Side-chain replacements in a minibinder against a putative pterin-4-alpha-carbinolamine dehydratase

The starting design is a 63-residue minibinder whose three helices lie against a helix and a neighboring strand of its target, a putative pterin-4-alpha-carbinolamine dehydratase from Actinomycetes. All structures described here are predictions, and every effect on binding is computed from them rather than measured.

Target sequence: MTLQPLPEEEITAHLAGLPGWEREDHAIARTFKHTYHECVHMAMYVAAKAREVGHHPDVHITWQRIRFVITTHDAGNRLTAKDFELAHHIDAIAAGHGAESPSPMSPLFTPKGRQRI

Starting binder sequence: QMSMEELAKEIIEEIRKMGGKDEEEMEEYREILMDIAKNGDDSQKPFLKSILNSMKRHREKQQ

In silico complex, binder last:
Amino acid sequence: MTLQPLPEEEITAHLAGLPGWEREDHAIARTFKHTYHECVHMAMYVAAKAREVGHHPDVHITWQRIRFVITTHDAGNRLTAKDFELAHHIDAIAAGHGAESPSPMSPLFTPKGRQRI
Amino acid sequence: QMSMEELAKEIIEEIRKMGGKDEEEMEEYREILMDIAKNGDDSQKPFLKSILNSMKRHREKQQ
């Protein structure tokens, strides 16, 4: 049964193999940058893969970003092997769509907030 | 509130409003979403809801 929460040592080992994914409490998350149309396309392909493997992320599309958050609700909202398996699938889909990690200094989101839109 | 099927249909309509898709692409997305709605369970509802809400917010900002 892969629904058992993973020990912290295994979580650390899995995350080492998933650059770009970050732990957020009892979940893992990653954001990708692409055009809005491609973020929607990615969400549809991720939805199909999630259905195939029987595990689903939370998905958030905002402007030119798509964010995935993964945890196992059936394990009491803890991390399991299924979460990391799904993260690898999402990375493969994102690579096939040419998605990138977001730029820290996007012109639309300057650190000073002078561009409020 | 909304069923899985209703959420899937709403997402399909939002994709249609987005534009730039031919009939073959639309049918592919319909097959994906309707399979999830028919063969999934309620644990998948937040997933569909987050997609739909994100697309609606984006479309409202474009007006």

The binder's first two helices cover the target helix from Tyr36 to Arg51, with several side chains gathered around target Met44. The third helix follows the strand, where binder Ser50 and Ser54 hydrogen-bond to the backbone of target Val59 and Ile61. Each mutant is compared with the parent sequence, the best design at that point, and replacements always refer to the binder.

The first mutant, F47L, changes a third-helix phenylalanine that rests on target Ala47 and Val59. It ranks better and becomes the parent sequence. Leucine keeps both contacts and adds target His56, which binder Gln44 releases. A smaller aliphatic side chain probably fits between the target's helix and strand more easily than a rigid ring.

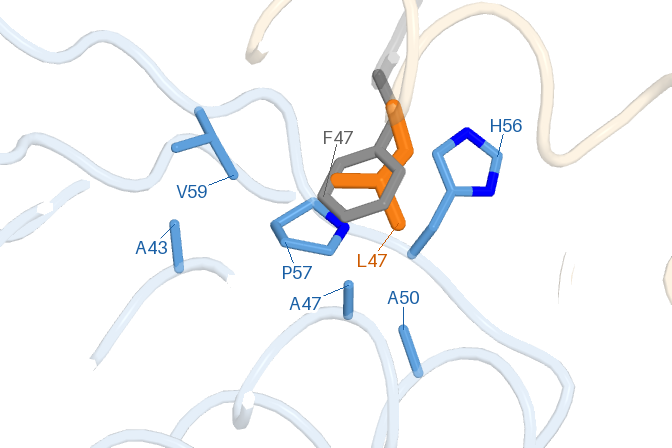
F47L beside target Ala47, His56 and Val59, with the old side chain in gray, the new one in orange and target residues in blue. These views use one predicted model apiece and draw its polar contacts as dashes; the text counts only contacts that most of the models share.

I15R places arginine in the first helix, where isoleucine lies against target Met44. The mutant is predicted to bind far more weakly and is discarded. No reliable bound arrangement emerges, so its contacts cannot be read, but burying a long, charged side chain in a nonpolar patch is likely to be costly.

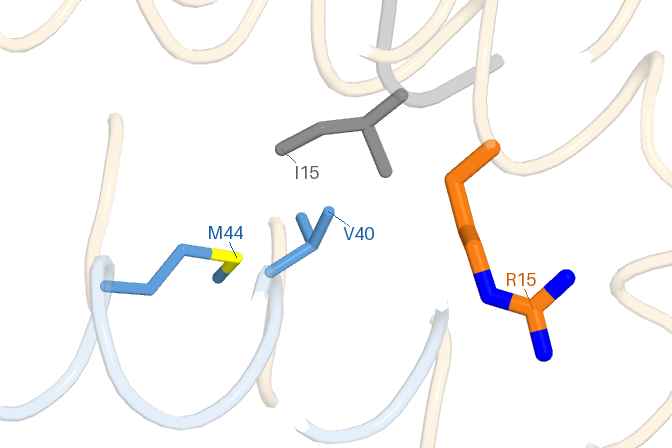
I15R with target Val40 and Met44.

G20E and H58I come together. Binder Gly20, in a loop, only grazes target His37, while His58 in the third helix meets target Tyr36 and Trp63. The pair ranks far better, and both are carried forward. Glu20 still hardly reaches the target, whereas Ile58 keeps both aromatic neighbors and adds target Ile61 and Thr62. Binder Ile32 also gains target Met44, and binder Gln62 gains target Trp63. The contacts suggest improved nonpolar packing at position 58, although neither replacement is tested alone.

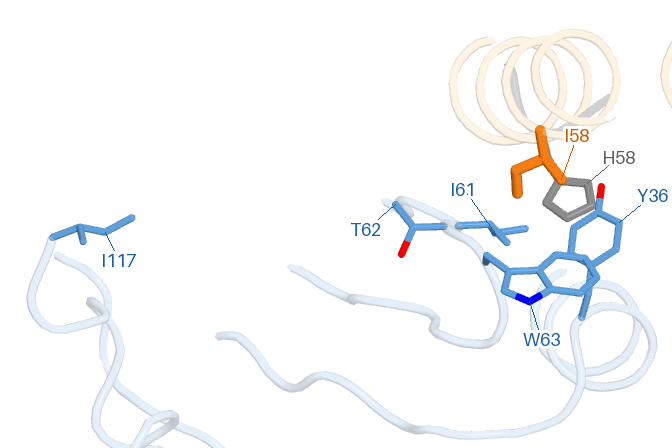
H58I among target Tyr36, Ile61, Thr62 and Trp63.

In I15S, serine takes the place of the isoleucine that now touches target Val40 and Met44. A weaker binder is expected, and Ile15 stays. Serine merely brushes target His37, and binder Met18 loses target His37 and Val40. A small polar group apparently cannot cover this patch, which, together with the arginine result, points to a need for nonpolar bulk.

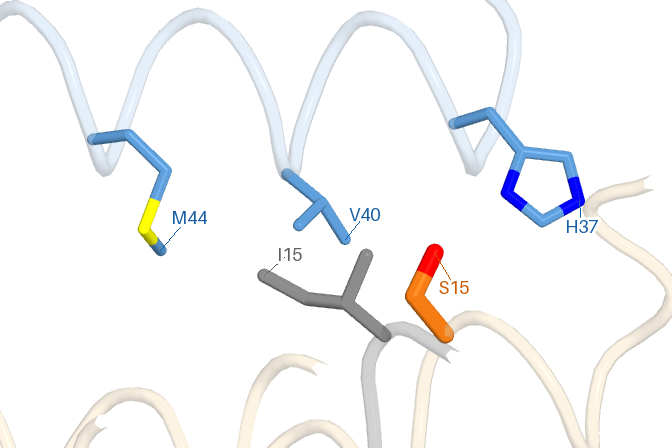
I15S near target His37, Val40 and Met44.

The next mutant combines Y29F, S50N, M55L and I58P. In the parent sequence, Tyr29 touches target His41 and Met44, Ser50 bonds to the backbone of target Val59, Met55 meets target Val40, and Ile58 sits between target Tyr36 and the strand. The combination is computed to be unfavorable and is dropped. Phe29 adds target Tyr45 and Leu55 keeps its partner, but Asn50 loses the backbone bond and Pro58 makes no lasting contact. Proline may also disturb the helix, though the blame cannot be divided from this mutant alone.

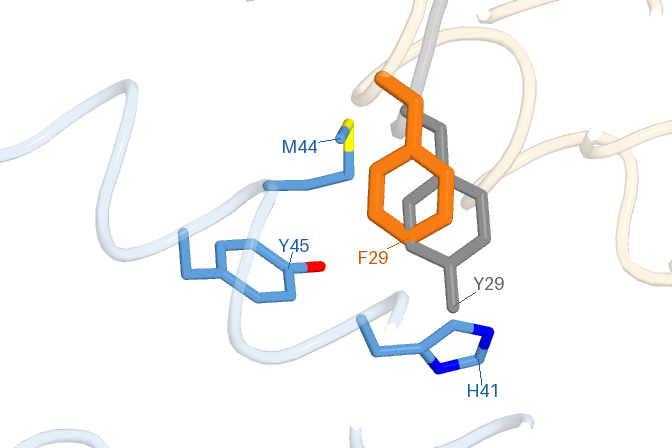
Y29F, one of the four replacements, with target His41, Met44 and Tyr45.

Y29W enlarges the second-helix ring that lies on target His41 and Met44. This mutant ranks worse and is not kept. Tryptophan additionally reaches target His37 and Val40, but binder Ile15, Ile32 and Ile36 lose target Val40, Ala48 and Arg51, respectively. The indole seems to win its contacts by displacing its neighbors.

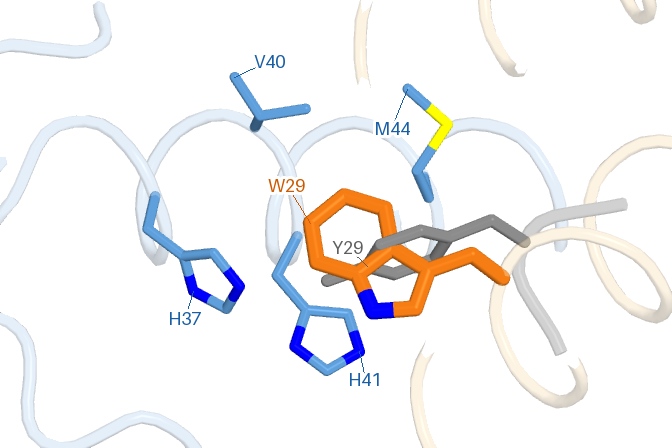
Y29W against target His37, Val40, His41 and Met44.

I11L, I15V, I36W and Q44F span all three helices. Beforehand, Ile11 touches target Met44, Ile15 target Val40 and Met44, Ile36 target Ala47 and Arg51, and Gln44 target Arg51. Predicted binding is far weaker, so the parent sequence stands. Trp36 adds a hydrogen bond to the backbone of target Ala47, and Phe44 lies on target Gly54 and His56. However, Leu11 and Val15 scarcely reach the target, and binder Ile51 loses target Met44. Added bulk at one end of the site and looser packing at the other may both contribute.

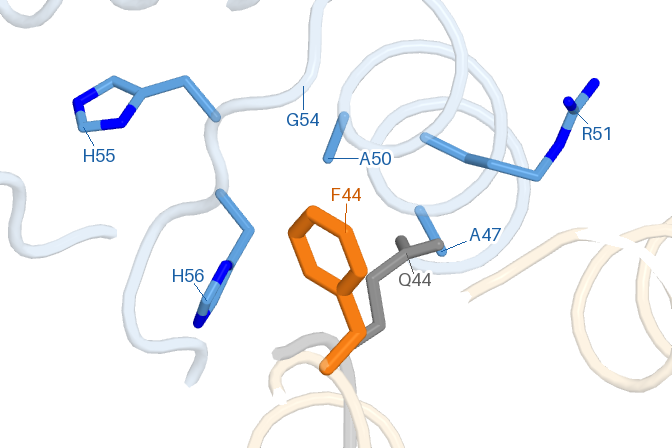
Q44F near target Arg51, Gly54 and His56.

Y29F by itself removes the hydroxyl from the tyrosine lying on target His41 and Met44. The mutant is predicted to bind more tightly and becomes the parent sequence. Phenylalanine holds both contacts and adds target Tyr45, although binder Ile32 loses target Met44. A plain ring probably suits this largely nonpolar surface best, and the earlier setback in a mutant containing Y29F evidently involved its companion replacements.

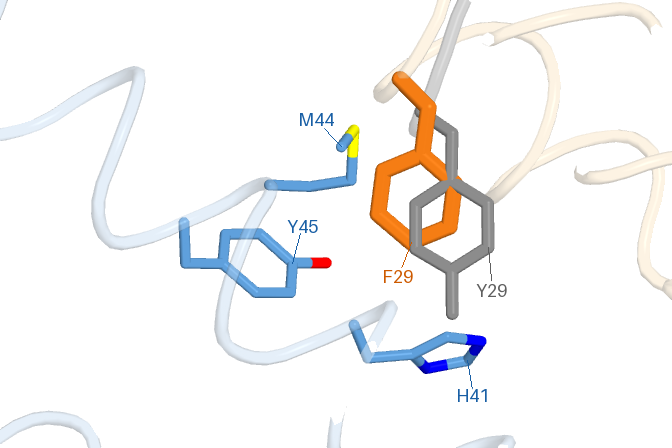
Y29F with target His41, Met44 and Tyr45.

D35Q removes the charge from a second-helix aspartate that forms a salt bridge with target Arg51. The ranking is essentially unchanged, and Asp35 is retained. Glutamine still leans on the arginine, while the backbone hydrogen bond between binder Asn39 and that residue disappears. The salt bridge may be worth little because water competes for both charges.

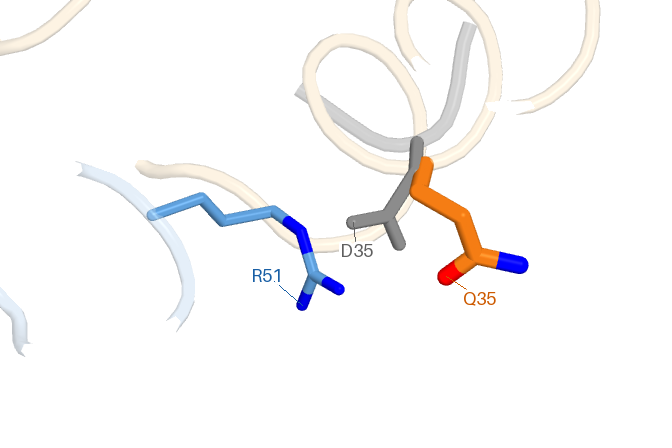
D35Q beside target Arg51.

I36W and I58L replace two isoleucines, the first on target Ala47 and Arg51, the second on target Tyr36 and Ile61 through Trp63. The result ranks far worse and is set aside. Leu58 keeps the same partners. Trp36 adds target Ala50 and a bond to the backbone of target Ala47, while binder Ser43 loses its backbone hydrogen bond with target His56. Both Trp36 mutants lose that bond and fare badly, which suggests crowding, but neither isolates the tryptophan.

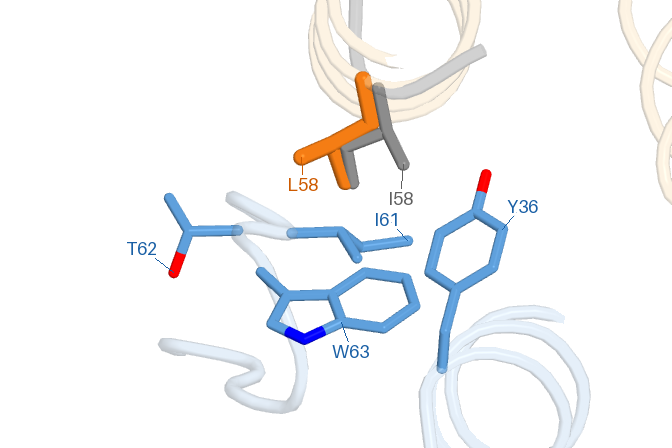
I58L among target Tyr36, Ile61, Thr62 and Trp63.

M55L exchanges the third-helix methionine that contacts target Val40. It is computed to be unfavorable, so methionine remains. Leucine touches target Tyr36 instead, and binder Ile11 and Ile15 both lose target Met44, although binder Ile32 regains it. The unbranched methionine may reach its partner without disturbing the first helix in the way leucine does.

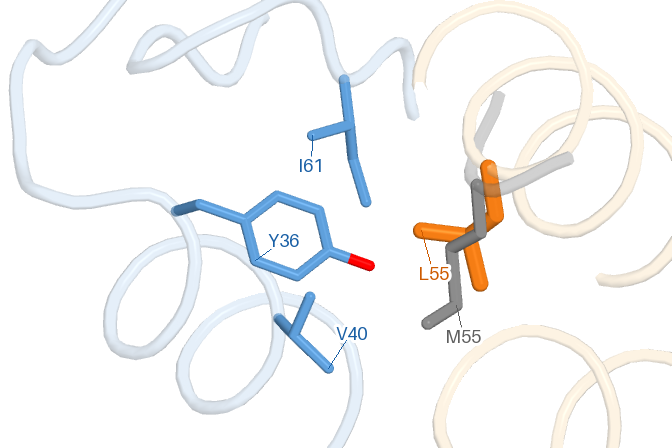
M55L with target Tyr36, Val40 and Ile61.

Another mutant carries I36E, Q44A, P46R and S50Q. In the parent sequence, Ile36 touches target Ala47 and Arg51, Gln44 touches the same arginine, Pro46 has no persistent partner, and Ser50 bonds to the backbone of target Val59. The mutant is expected to be a stronger binder, and all four replacements are adopted. Glu36 hydrogen-bonds to target His56, Ala44 rests against that ring, and Arg46 bonds to target His73. Gln50 preserves the backbone bond and adds a hydrogen bond to target Asp58. Polar side chains with enough reach plausibly suit this polar edge of the site, but the credit belongs to the group.

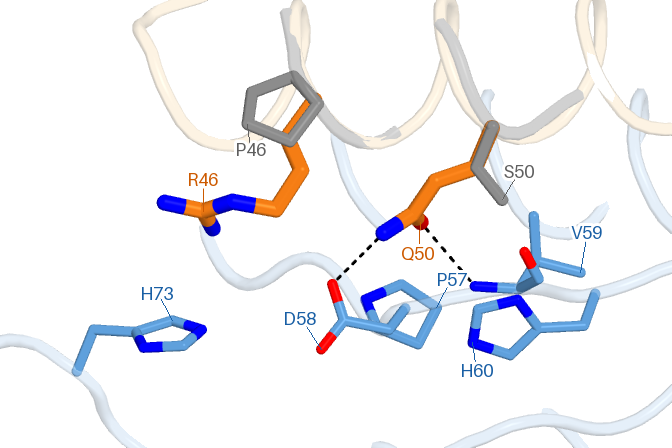
S50Q and P46R with target Asp58, Val59 and His73.

M18L and L47M are made together. Met18 covers target Tyr36, His37 and Val40, and Leu47 lies among target Ala47, His56, Pro57 and Val59. Predicted binding is about the same, and neither is kept. Leu18 gives up target His37, while Met47 retains all of leucine's partners, suggesting that both positions accept similar nonpolar side chains.

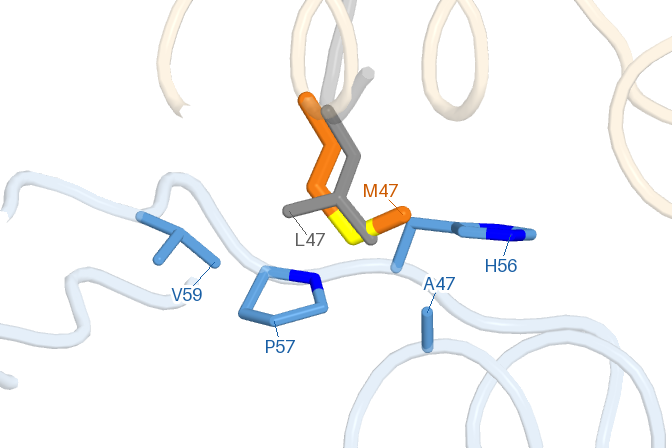
L47M, one of the paired replacements, with target Ala47, His56, Pro57 and Val59.

L47M alone alters the same leucine, between target Ala47 and the stretch from His56 to Val59. It ranks level with the parent sequence, which is retained. Methionine again touches the same residues, so this pocket appears to accept either aliphatic chain, and the preceding result is unlikely to conceal large opposing effects.

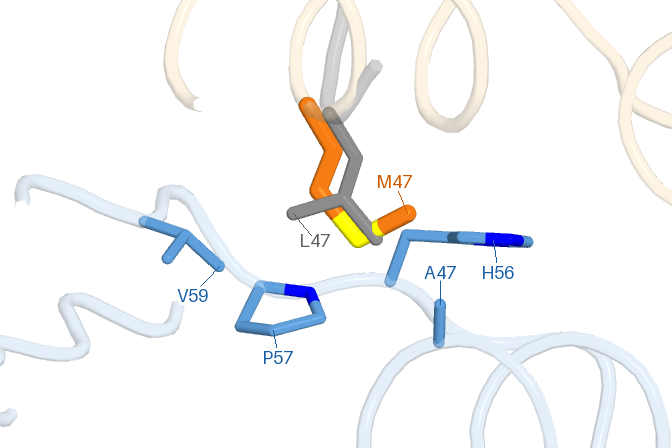
L47M with target Ala47, His56, Pro57 and Val59.

E25R and D35E both fall in the second helix. Glu25 touches target His41 and hydrogen-bonds to target Tyr45, while Asp35 pairs with target Arg51. Their joint effect is computed to be neutral, and they are not carried forward. Arg25 stays on the histidine but loses the tyrosine bond, and Glu35 maintains the salt bridge. Tolerance of a charge reversal suggests that position 25 contributes little through its charge.

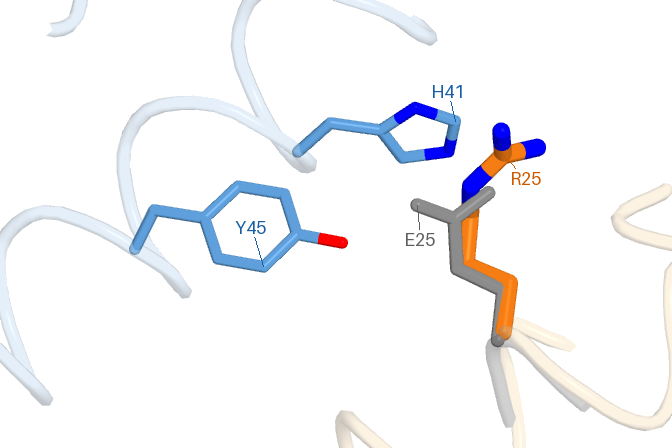
E25R beside target His41 and Tyr45.

N39D puts a negative charge where asparagine lies against target Arg51. No real change in affinity is predicted, and Asn39 stays. Aspartate forms a salt bridge with the arginine, but binder Ser43 and Arg46 lose their hydrogen bonds to target His56 and His73. The gain and losses may cancel, or each may simply be small.

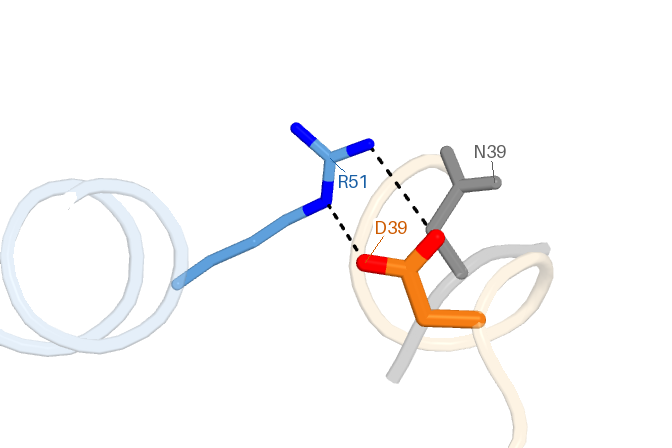
N39D beside target Arg51.

A44H and Q63F change the alanine on target His56 and the binder's terminal glutamine, which has no stable contact. This mutant is expected to be a far weaker binder and is rejected. His44 touches target Ala47 and hydrogen-bonds to target His56, while Phe63 remains free. Farther away, binder Glu20 and Glu25 lose target His37 and His41. A ring at position 44 might shift the whole binder, but the contacts do not clearly explain so large a drop.

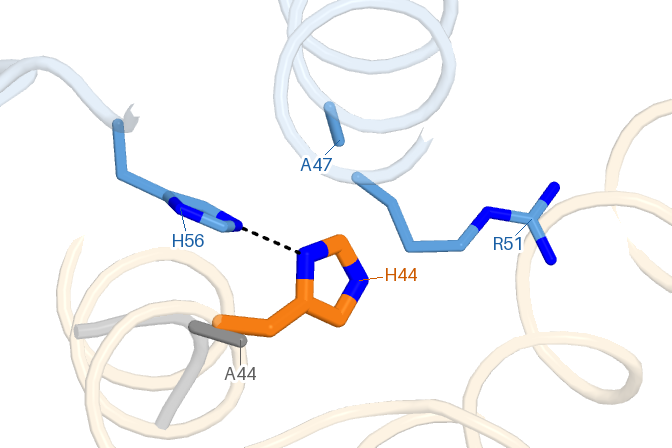
A44H with target Ala47, Arg51 and His56.

Q63Y replaces only that unengaged terminal glutamine. The ranking hardly moves, and the parent sequence is kept. Tyrosine finds no regular partner either, and binder Gln62 loses target Trp63. Since an aromatic residue is tolerated here, A44H is the likelier cause of the preceding drop.

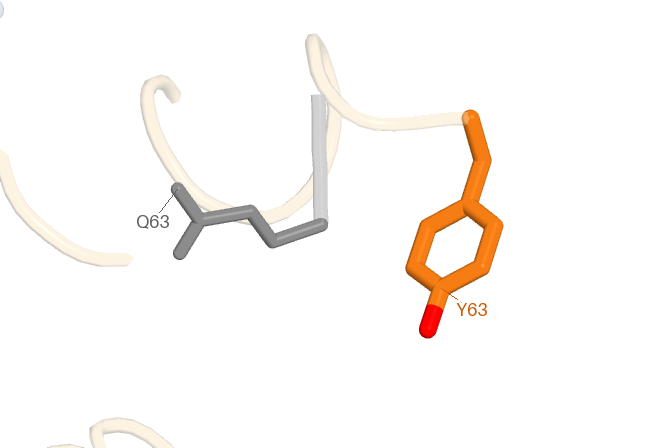
Q63Y, with the old binder laid onto the new pose and no target residue near enough to draw.

M18S and S43D alter the methionine over target Tyr36, His37 and Val40 and the serine that hydrogen-bonds to target His56. The mutant is predicted to bind about as well as the parent sequence and is not adopted. Ser18 only skims target Tyr36, and Asp43 touches target His56 without the bond. Unless the replacements offset each other, the lost contacts appear dispensable.

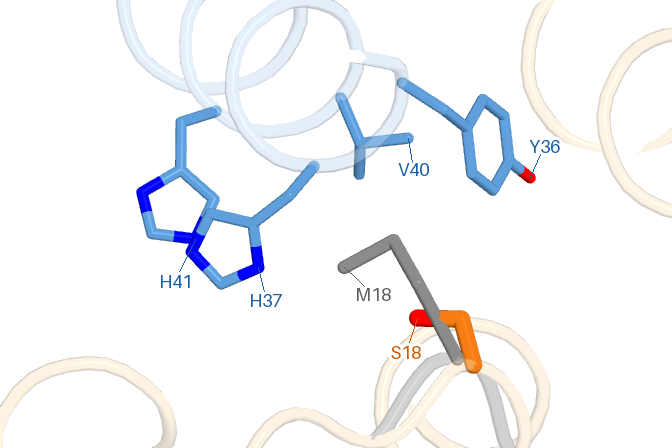
M18S near target Tyr36, His37 and Val40.

The best design overall carries G20E, Y29F, I36E, Q44A, P46R, F47L, S50Q and H58I. It ranks far better than the starting design, and its interface is predicted with confidence.

Final binder sequence: QMSMEELAKEIIEEIRKMGEKDEEEMEEFREILMDEAKNGDDSAKRLLKQILNSMKRIREKQQ

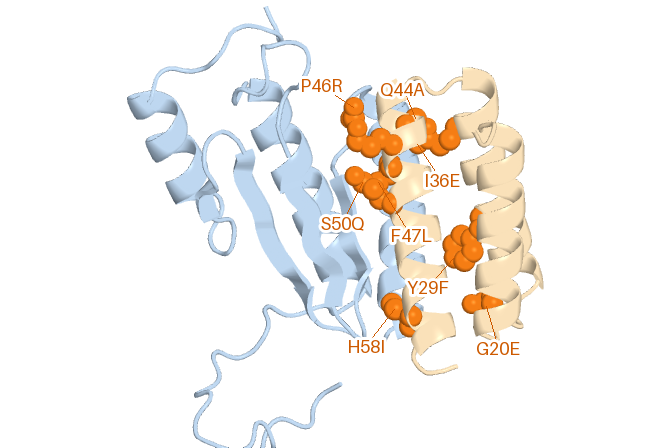
The final complex, with the target in pale blue, the binder in pale orange and side chains that differ from the start as orange spheres.

Against this target, the predictions favor closely fitted nonpolar cover over target Val40, Met44 and Tyr45. On the binder, that means isoleucine rather than serine or arginine at position 15, phenylalanine rather than tyrosine or tryptophan at 29, and methionine rather than leucine at 55. Along the target strand, they favor leucine or methionine at binder position 47 and a residue at 50 that preserves the hydrogen bond to the backbone of target Val59. Isoleucine at 58, against target Tyr36 and Trp63, accompanies Glu20 in the largest gain.

Around target His56, Asp58 and His73, the predictions favor the hydrogen-bonding set of binder Glu36, Arg46 and Gln50, together with a small residue at 44. Binder positions 18, 25, 35, 39, 43 and 63 tolerate the replacements tried, and an extra salt bridge to target Arg51 brings no computed benefit. Rings at binder positions 36 and 44 and proline at 58 are best avoided, although the evidence against them comes only from mutants with several replacements.